User: The target is a bacterial DUF924 domain-containing protein.

Target sequence: MTRVWESINKSNISNWTVSLVGKLALVIVLDQFSRNMFRNSPRSFEKDSFALELTLCGLEQKMDQQFKQIERQFFYMPLMHSENIEHQKISIQCFERLVAESTGSLQDRFKNTLRYAHLHEEIIQRFGRYPHRNEILGRKSTSEEVVFLKQPHSRF

Starting minibinder: SRMMDEAITQYFKIGNYVHMNRENYSGEQLEAISAAREKLADLIDDGASDAEIKKALEELKSLL

Computed backbone of the complex, before any changes:
Amino acid sequence: MTRVWESINKSNISNWTVSLVGKLALVIVLDQFSRNMFRNSPRSFEKDSFALELTLCGLEQKMDQQFKQIERQFFYMPLMHSENIEHQKISIQCFERLVAESTGSLQDRFKNTLRYAHLHEEIIQRFGRYPHRNEILGRKSTSEEVVFLKQPHSRF
Amino acid sequence: SRMMDEAITQYFKIGNYVHMNRENYSGEQLEAISAAREKLADLIDDGASDAEIKKALEELKSLL
Repeated sequence: MTRVWESINKSNISNWTVSLVGKLALVIVLDQFSRNMFRNSPRSFEKDSFALELTLCGLEQKMDQQFKQIERQFFYMPLMHSENIEHQKISIQCFERLVAESTGSLQDRFKNTLRYAHLHEEIIQRFGRYPHRNEILGRKSTSEEVVFLKQPHSRF
Repeated sequence: SRMMDEAITQYFKIGNYVHMNRENYSGEQLEAISAAREKLADLIDDGASDAEIKKALEELKSLL
């Protein structure tokens, strides 16, 4: 897994991107597996911009409408992980649609994801970035961010 | 439910594993795996019972 992850770049992904299955798998490797493999390291975020680009392109082409509902949940996650407020707004819209289109226990799962999407947007709206990433990324926290980091739900 | 959470986790883990190692599988194996994964995804999306989801997950695992 780590070796595959390290080898991925824009020039060698054609085998991934020729199919819906491959595109989803690539987004998950770049966004989810990074975080599982490199917990507490800046490498957790290293491929975030690439994952985000794939998600934005897929949304523009309405590719997400061809995924199963549970697959859409993970396809959208790069938006929620972005430190850009416009991507946060798109994230909320995507999860709102997913909630509206689903039923039963799966809908309850998506409602919980939407709640976290709102919490994420609130942080980016307030600070323009995720303060909980500052230490990992070697970024100095502002005094306001230091106070925020003492509160619940400050560390995603 | 715990079974639902496990099934979702395994669905993506297996999907990525198979895709990254697809050279190790025949076309017939990939088709069978794809069909089993689609069945599991449909059961997840439909909110099927834990027993149905568990059975579909075990069937998928048996193809690996």

All structures and binding effects here are computed predictions, not measurements.

What does editing the binder's Tyr11 to Lys do?

Advisor: Predicted binding is far weaker, and the binder finds no reliable placement. Tyr11, on helix 1, rests against the target's Glu71 and hydrogen-bonds to it. Lysine offers a complementary charge, but apparently cannot replace the ring and its hydroxyl.

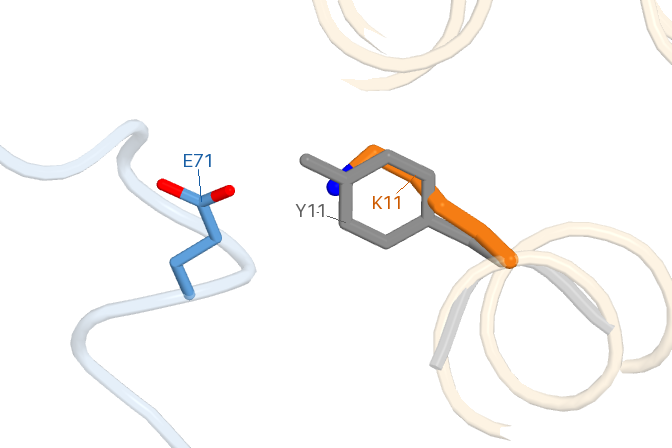
Tyr11 to Lys on the parent's pose near target Glu71, with the old side chain gray, the new orange and target residues blue. In every panel, a dashed line is a polar contact in that particular model; the description keeps to bonds found in a majority of the models.

User: What about Asn16 to Ala, Met20 to Glu and Ile44 to Val?

Advisor: This design ranks worse. Position 16 gives up a hydrogen bond to the backbone of target Ala25. Glu20 keeps target Val4 but loses Met1, Trp16 and Val29, a greasy patch that probably suits methionine better. Val44, on helix 2, still touches target Ile70. No edit can be singled out.

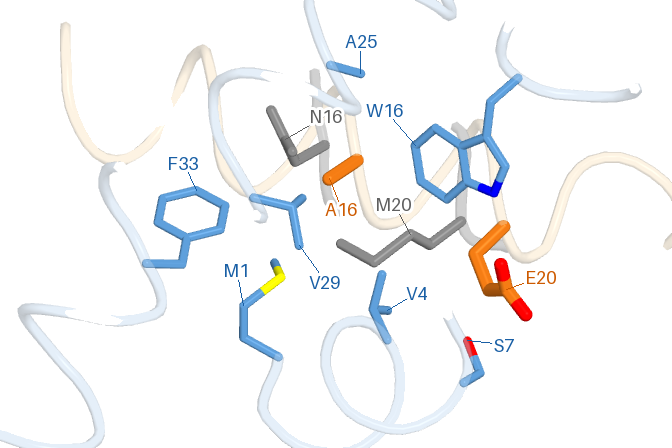
Asn16 to Ala and Met20 to Glu near target Met1, Val4, Trp16 and Ala25.

User: And Asp5 to Glu, Tyr11 to Trp and Phe12 to Trp?

Advisor: These are expected to reduce affinity, and the binder sits differently. Position 5 loses its salt bridge to target Arg109, and both tryptophans lie against target Phe33, leaving Glu71 behind. The larger rings may not fit the original site.

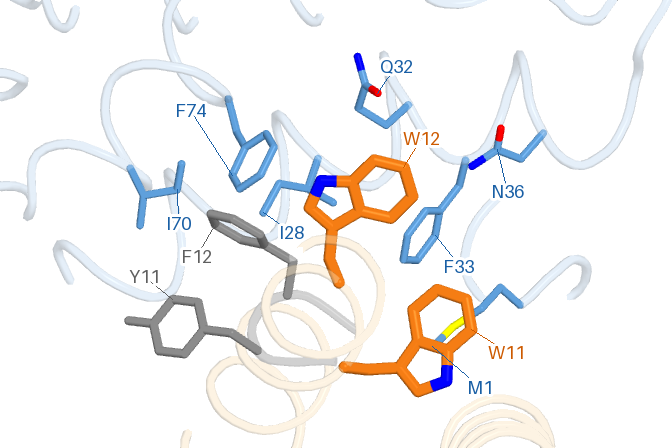
Tyr11 to Trp and Phe12 to Trp near target Ile28, Phe33 and Phe74.

User: How do His19 to Tyr, Met20 to Glu and Asp42 to Ala fare?

Advisor: The combination is predicted to be deleterious. Tyr19 adds contact with target Ala25 and a hydrogen bond to the backbone of Asn15. However, Glu20 loses target Trp16 and Val29, and Ala42 cannot form a salt bridge with target Lys68. Those losses may outweigh the gain.

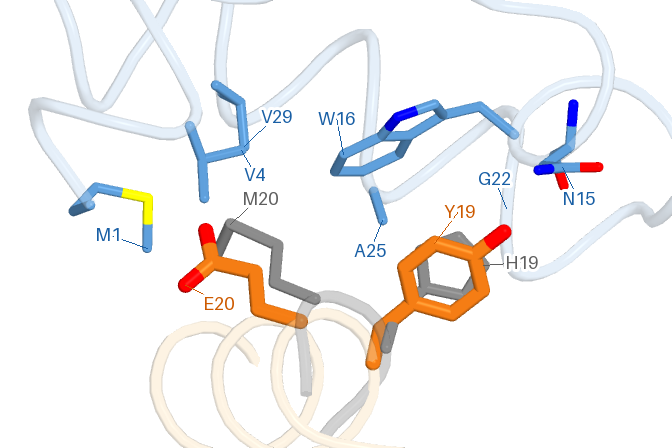
His19 to Tyr and Met20 to Glu near target Asn15, Trp16 and Ala25.

User: What happens with Phe12 to Ala?

Advisor: Predicted binding is weaker. Phe12 nestles among the target's Ile28, Ile70, Glu71 and Phe74, whereas alanine reaches only Phe74. A methyl group probably leaves this largely hydrophobic site underfilled.

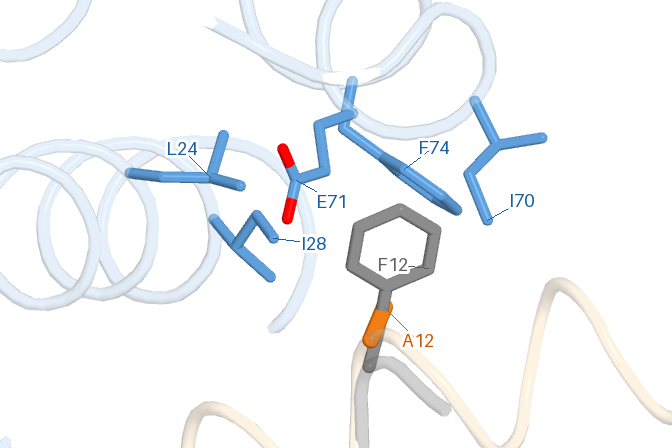
Phe12 to Ala near target Ile28, Ile70, Glu71 and Phe74.

User: And Ile8 to Lys?

Advisor: It is predicted to destabilize the complex severely, leaving no dependable pose. Ile8 lies against the target's Ile70, Phe74 and Arg109. Lysine would put a positive charge among hydrophobic groups and beside an arginine, both likely unfavorable.

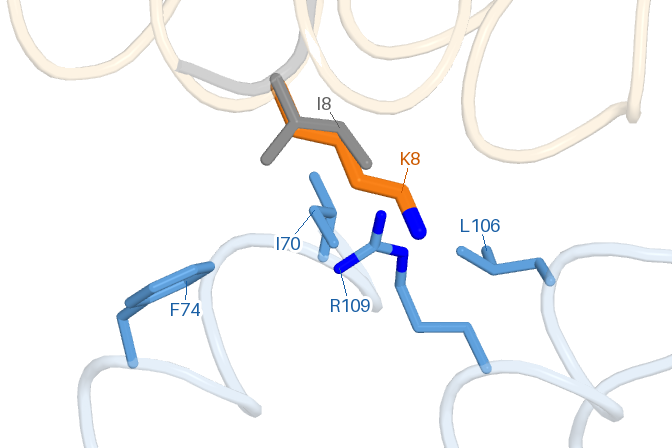
Ile8 to Lys on the parent's pose near target Ile70, Phe74 and Arg109.

User: What about Met20 to Ser, Glu38 to Lys and Asp45 to Asn?

Advisor: The design ranks far worse, with its placement uncertain. Serine shortens a hydrophobic contact, and Lys38 could repel target Lys68, the glutamate's salt-bridge partner. Asn45 removes a charge where aspartate hydrogen-bonds to the backbone of target Gln69 and Ile70. Any of these could contribute.

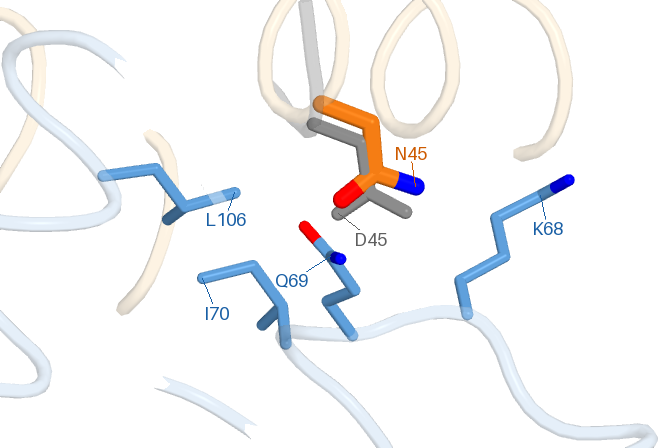
Asp45 to Asn near target Lys68, Gln69, Ile70 and Leu106.

User: How about Asp5 to Arg, Phe12 to Tyr and Ile44 to Gln?

Advisor: Together they are expected to reduce affinity sharply, and no clear binding mode emerges. Arg5 would face the like charge of target Arg109, while Tyr12 and Gln44 bring polar groups toward target Ile70. Their separate effects are unknown.

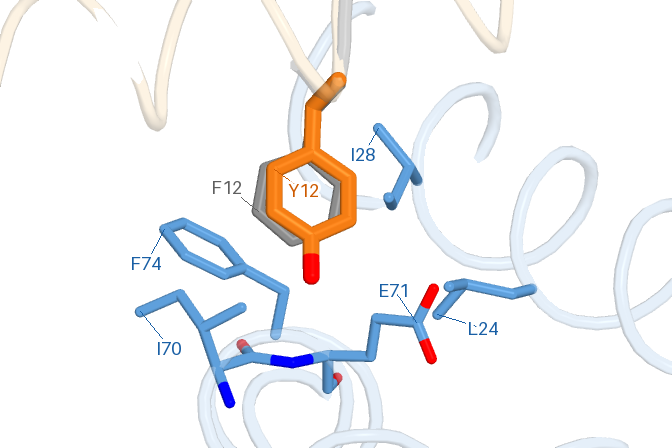
Phe12 to Tyr on the parent's pose near target Ile28, Ile70 and Phe74.

User: What does Met4 to Asn do?

Advisor: Predicted binding is much weaker, with no settled pose. The binder's Met4 only grazes target Ser105, so contacts do not explain this. Asparagine's poorer helix propensity might matter.

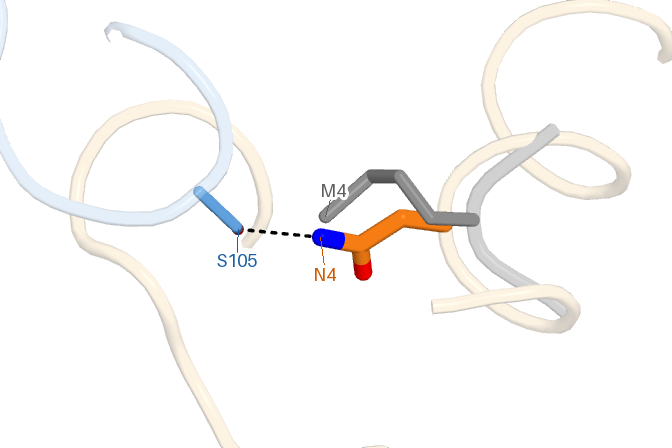
Met4 to Asn near target Ser105.

User: And Asp42 to Ala by itself?

Advisor: It ranks worse. The salt bridge to target Lys68 disappears, and alanine makes no lasting contact. This suggests the charge pair matters, and that its loss also hurt the earlier design containing Tyr19.

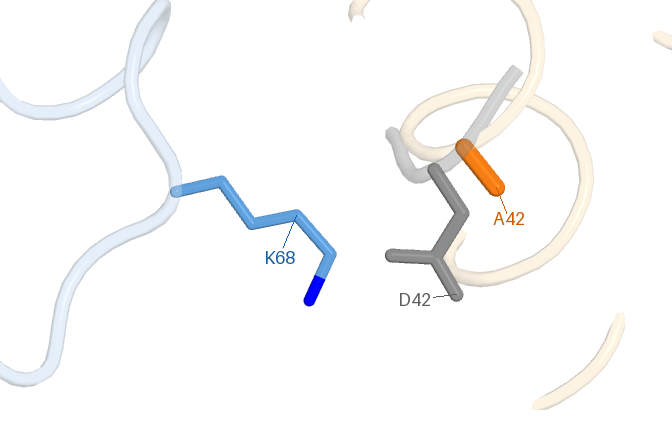
Asp42 to Ala near target Lys68.

User: What about Asn16 to Asp, Ala41 to Phe and Asp42 to Ala?

Advisor: This set is predicted to be strongly deleterious, and the binder cannot be placed reliably. Besides removing that salt bridge, it puts a charge near target Ala25 and Phe33, and a bulky ring where Ala41 meets target Lys68. Either could deepen the loss.

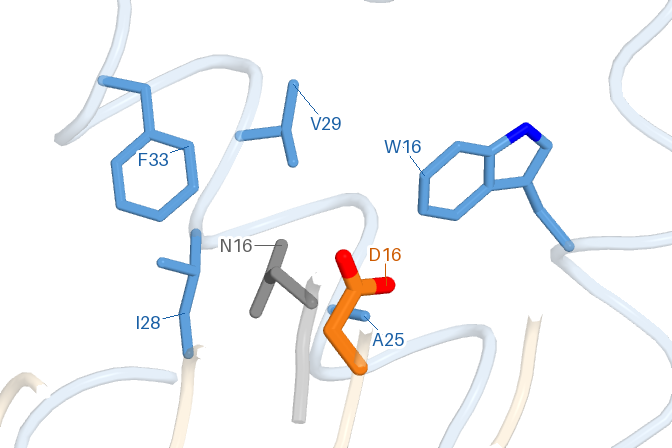
Asn16 to Asp near target Ala25, Val29 and Phe33.

User: How does Asp45 to Leu fare?

Advisor: It is expected to reduce affinity greatly, leaving the pose unresolved. Asp45 touches target Lys68, Gln69 and Leu106 and hydrogen-bonds to the backbone of Gln69 and Ile70. Leucine's side chain cannot hydrogen-bond, so it probably removes an anchor for helix 2.

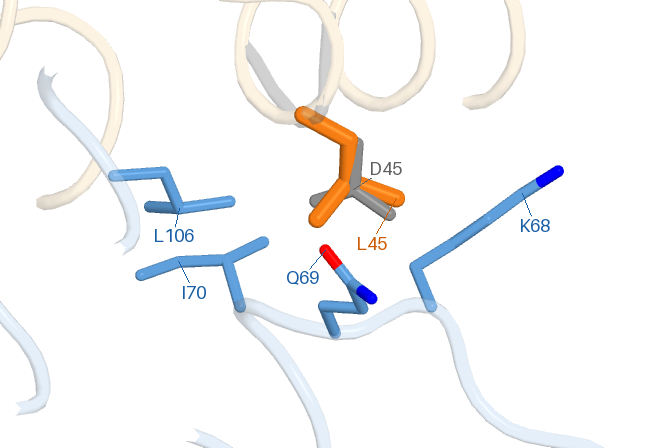
Asp45 to Leu on the parent's pose near target Lys68, Gln69 and Ile70.

User: And His19 to Phe?

Advisor: Predicted binding is far stronger, and this design becomes the parent sequence. Phe19, on helix 1, keeps histidine's contacts with target Trp16 and Gly22 and adds Ala25. A larger, nonpolar ring probably covers this hydrophobic surface better.

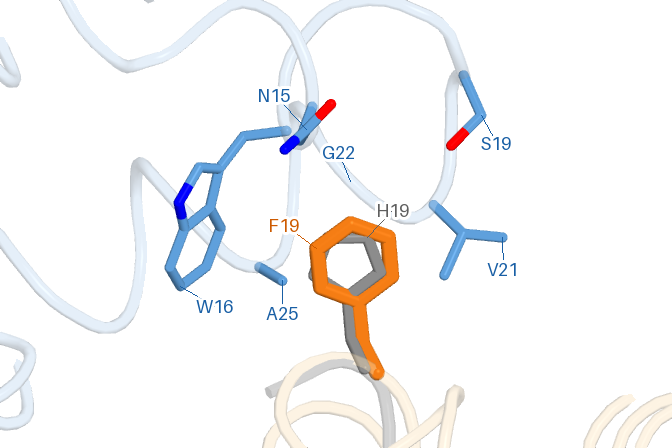
His19 to Phe near target Trp16, Gly22 and Ala25.

User: What about Asp5 to Lys, Phe12 to Leu and Asp42 to Glu?

Advisor: The design ranks far below the new parent sequence and has no trustworthy pose. Lys5 replaces attraction to target Arg109 with likely repulsion. Leu12 stays hydrophobic and Glu42 stays acidic, so the charge reversal is a plausible but unproven cause.

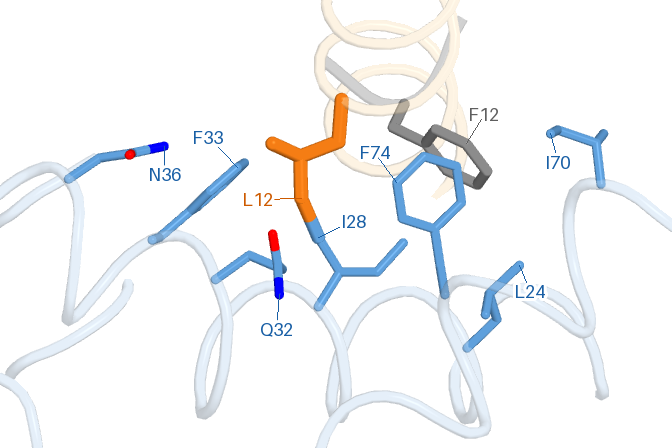
Phe12 to Leu near target Ile28, Ile70 and Phe74.

User: What does Asn16 to Ala do alone?

Advisor: It is predicted to be neutral and is not carried forward. Alanine keeps contact with target Phe33 but loses Ile28 and Ala25, including the backbone hydrogen bond. That bond seems dispensable, at least with Phe19 present.

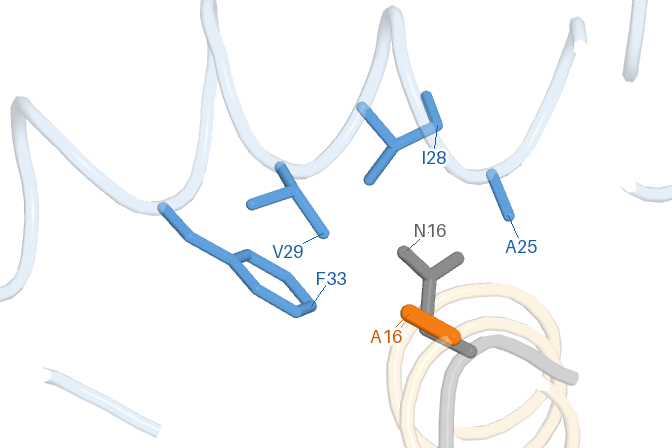
Asn16 to Ala near target Ala25, Ile28 and Phe33.

User: And Thr9 to Asn, Phe12 to Ile and Asp45 to Glu?

Advisor: These are expected to enhance affinity, and all enter the parent sequence. Where Thr9 had no stable contact, Asn9 brushes target Phe74 and Arg109. Ile12 keeps target Glu71 and Phe74 but loses Ile28 and Ile70, while Glu45 preserves the backbone hydrogen bonds.

The binder's Met4 now settles against target Ser105, Leu106 and Arg109. Meanwhile, Asn16 loses its hydrogen bond and target Phe33, and Phe19 loses target Ala25. The closer fit at Met4 may explain the gain, but no single edit can take credit.

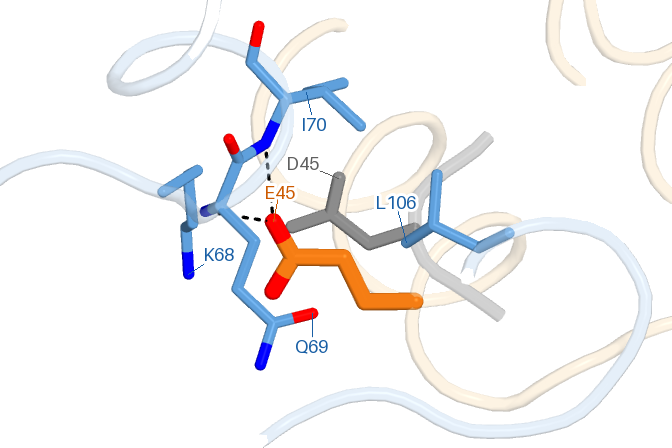
Asp45 to Glu near target Lys68, Gln69, Ile70 and Leu106.

User: What about Tyr11 to Lys, Asn16 to Gln and Phe19 to Arg?

Advisor: They are predicted to destabilize the complex greatly, so the parent sequence stays. The binder shifts, Lys11 loses target Ile70 and Glu71, and Arg19 keeps only target Val21. Binder Met4 also loses its contacts. Gln16 hydrogen-bonds to the backbone of target Asn15, but apparently cannot offset losing both aromatic rings.

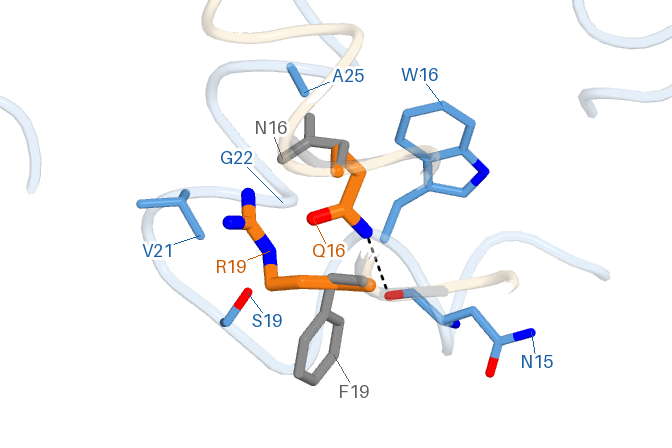
Asn16 to Gln and Phe19 to Arg near target Asn15, Trp16 and Val21, with the parent laid onto the new pose.

User: Which design is best overall, and what does this target want?

Advisor: The best carries Thr9 to Asn, Phe12 to Ile, His19 to Phe and Asp45 to Glu. It ranks far better than the start, with a confidently predicted interface.

Final sequence: SRMMDEAINQYIKIGNYVFMNRENYSGEQLEAISAAREKLADLIEDGASDAEIKKALEELKSLL

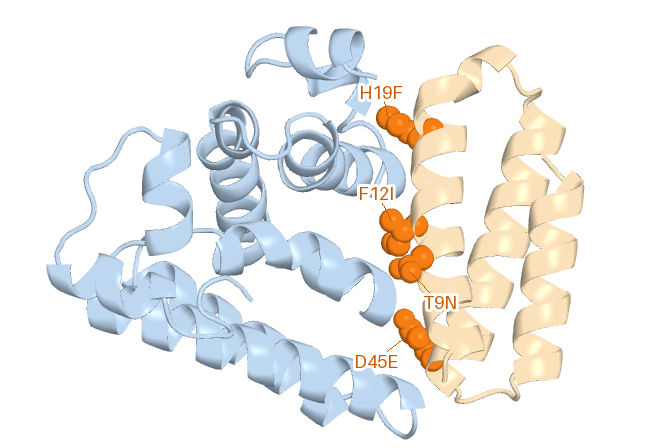
The final complex, with the target pale blue, the binder pale orange and the changed side chains as orange spheres.

The predictions favor a mostly hydrophobic face on binder helix 1: Met4 by target Leu106, Ile8 and Ile12 or Phe12 by target Phe74, and Tyr11 hydrogen-bonding to target Glu71. Phe19 against target Trp16 gives the clearest single gain, with Met20 alongside it. Position 16 tolerates alanine.

They also favor acidic binder residues: Asp5 paired with target Arg109, Glu38 and Asp42 with target Lys68, and Asp or Glu at 45 for the backbone of target Gln69 and Ile70. Nearby, binder Ile44 covers target Ile70.

The single edits argue against lysine at binder positions 8 and 11, asparagine at 4, alanine at 12 and 42, and leucine at 45. Positive charges at 5, 19 or 38 and polar residues at 20 also look unfavorable, though that evidence comes only from combined edits.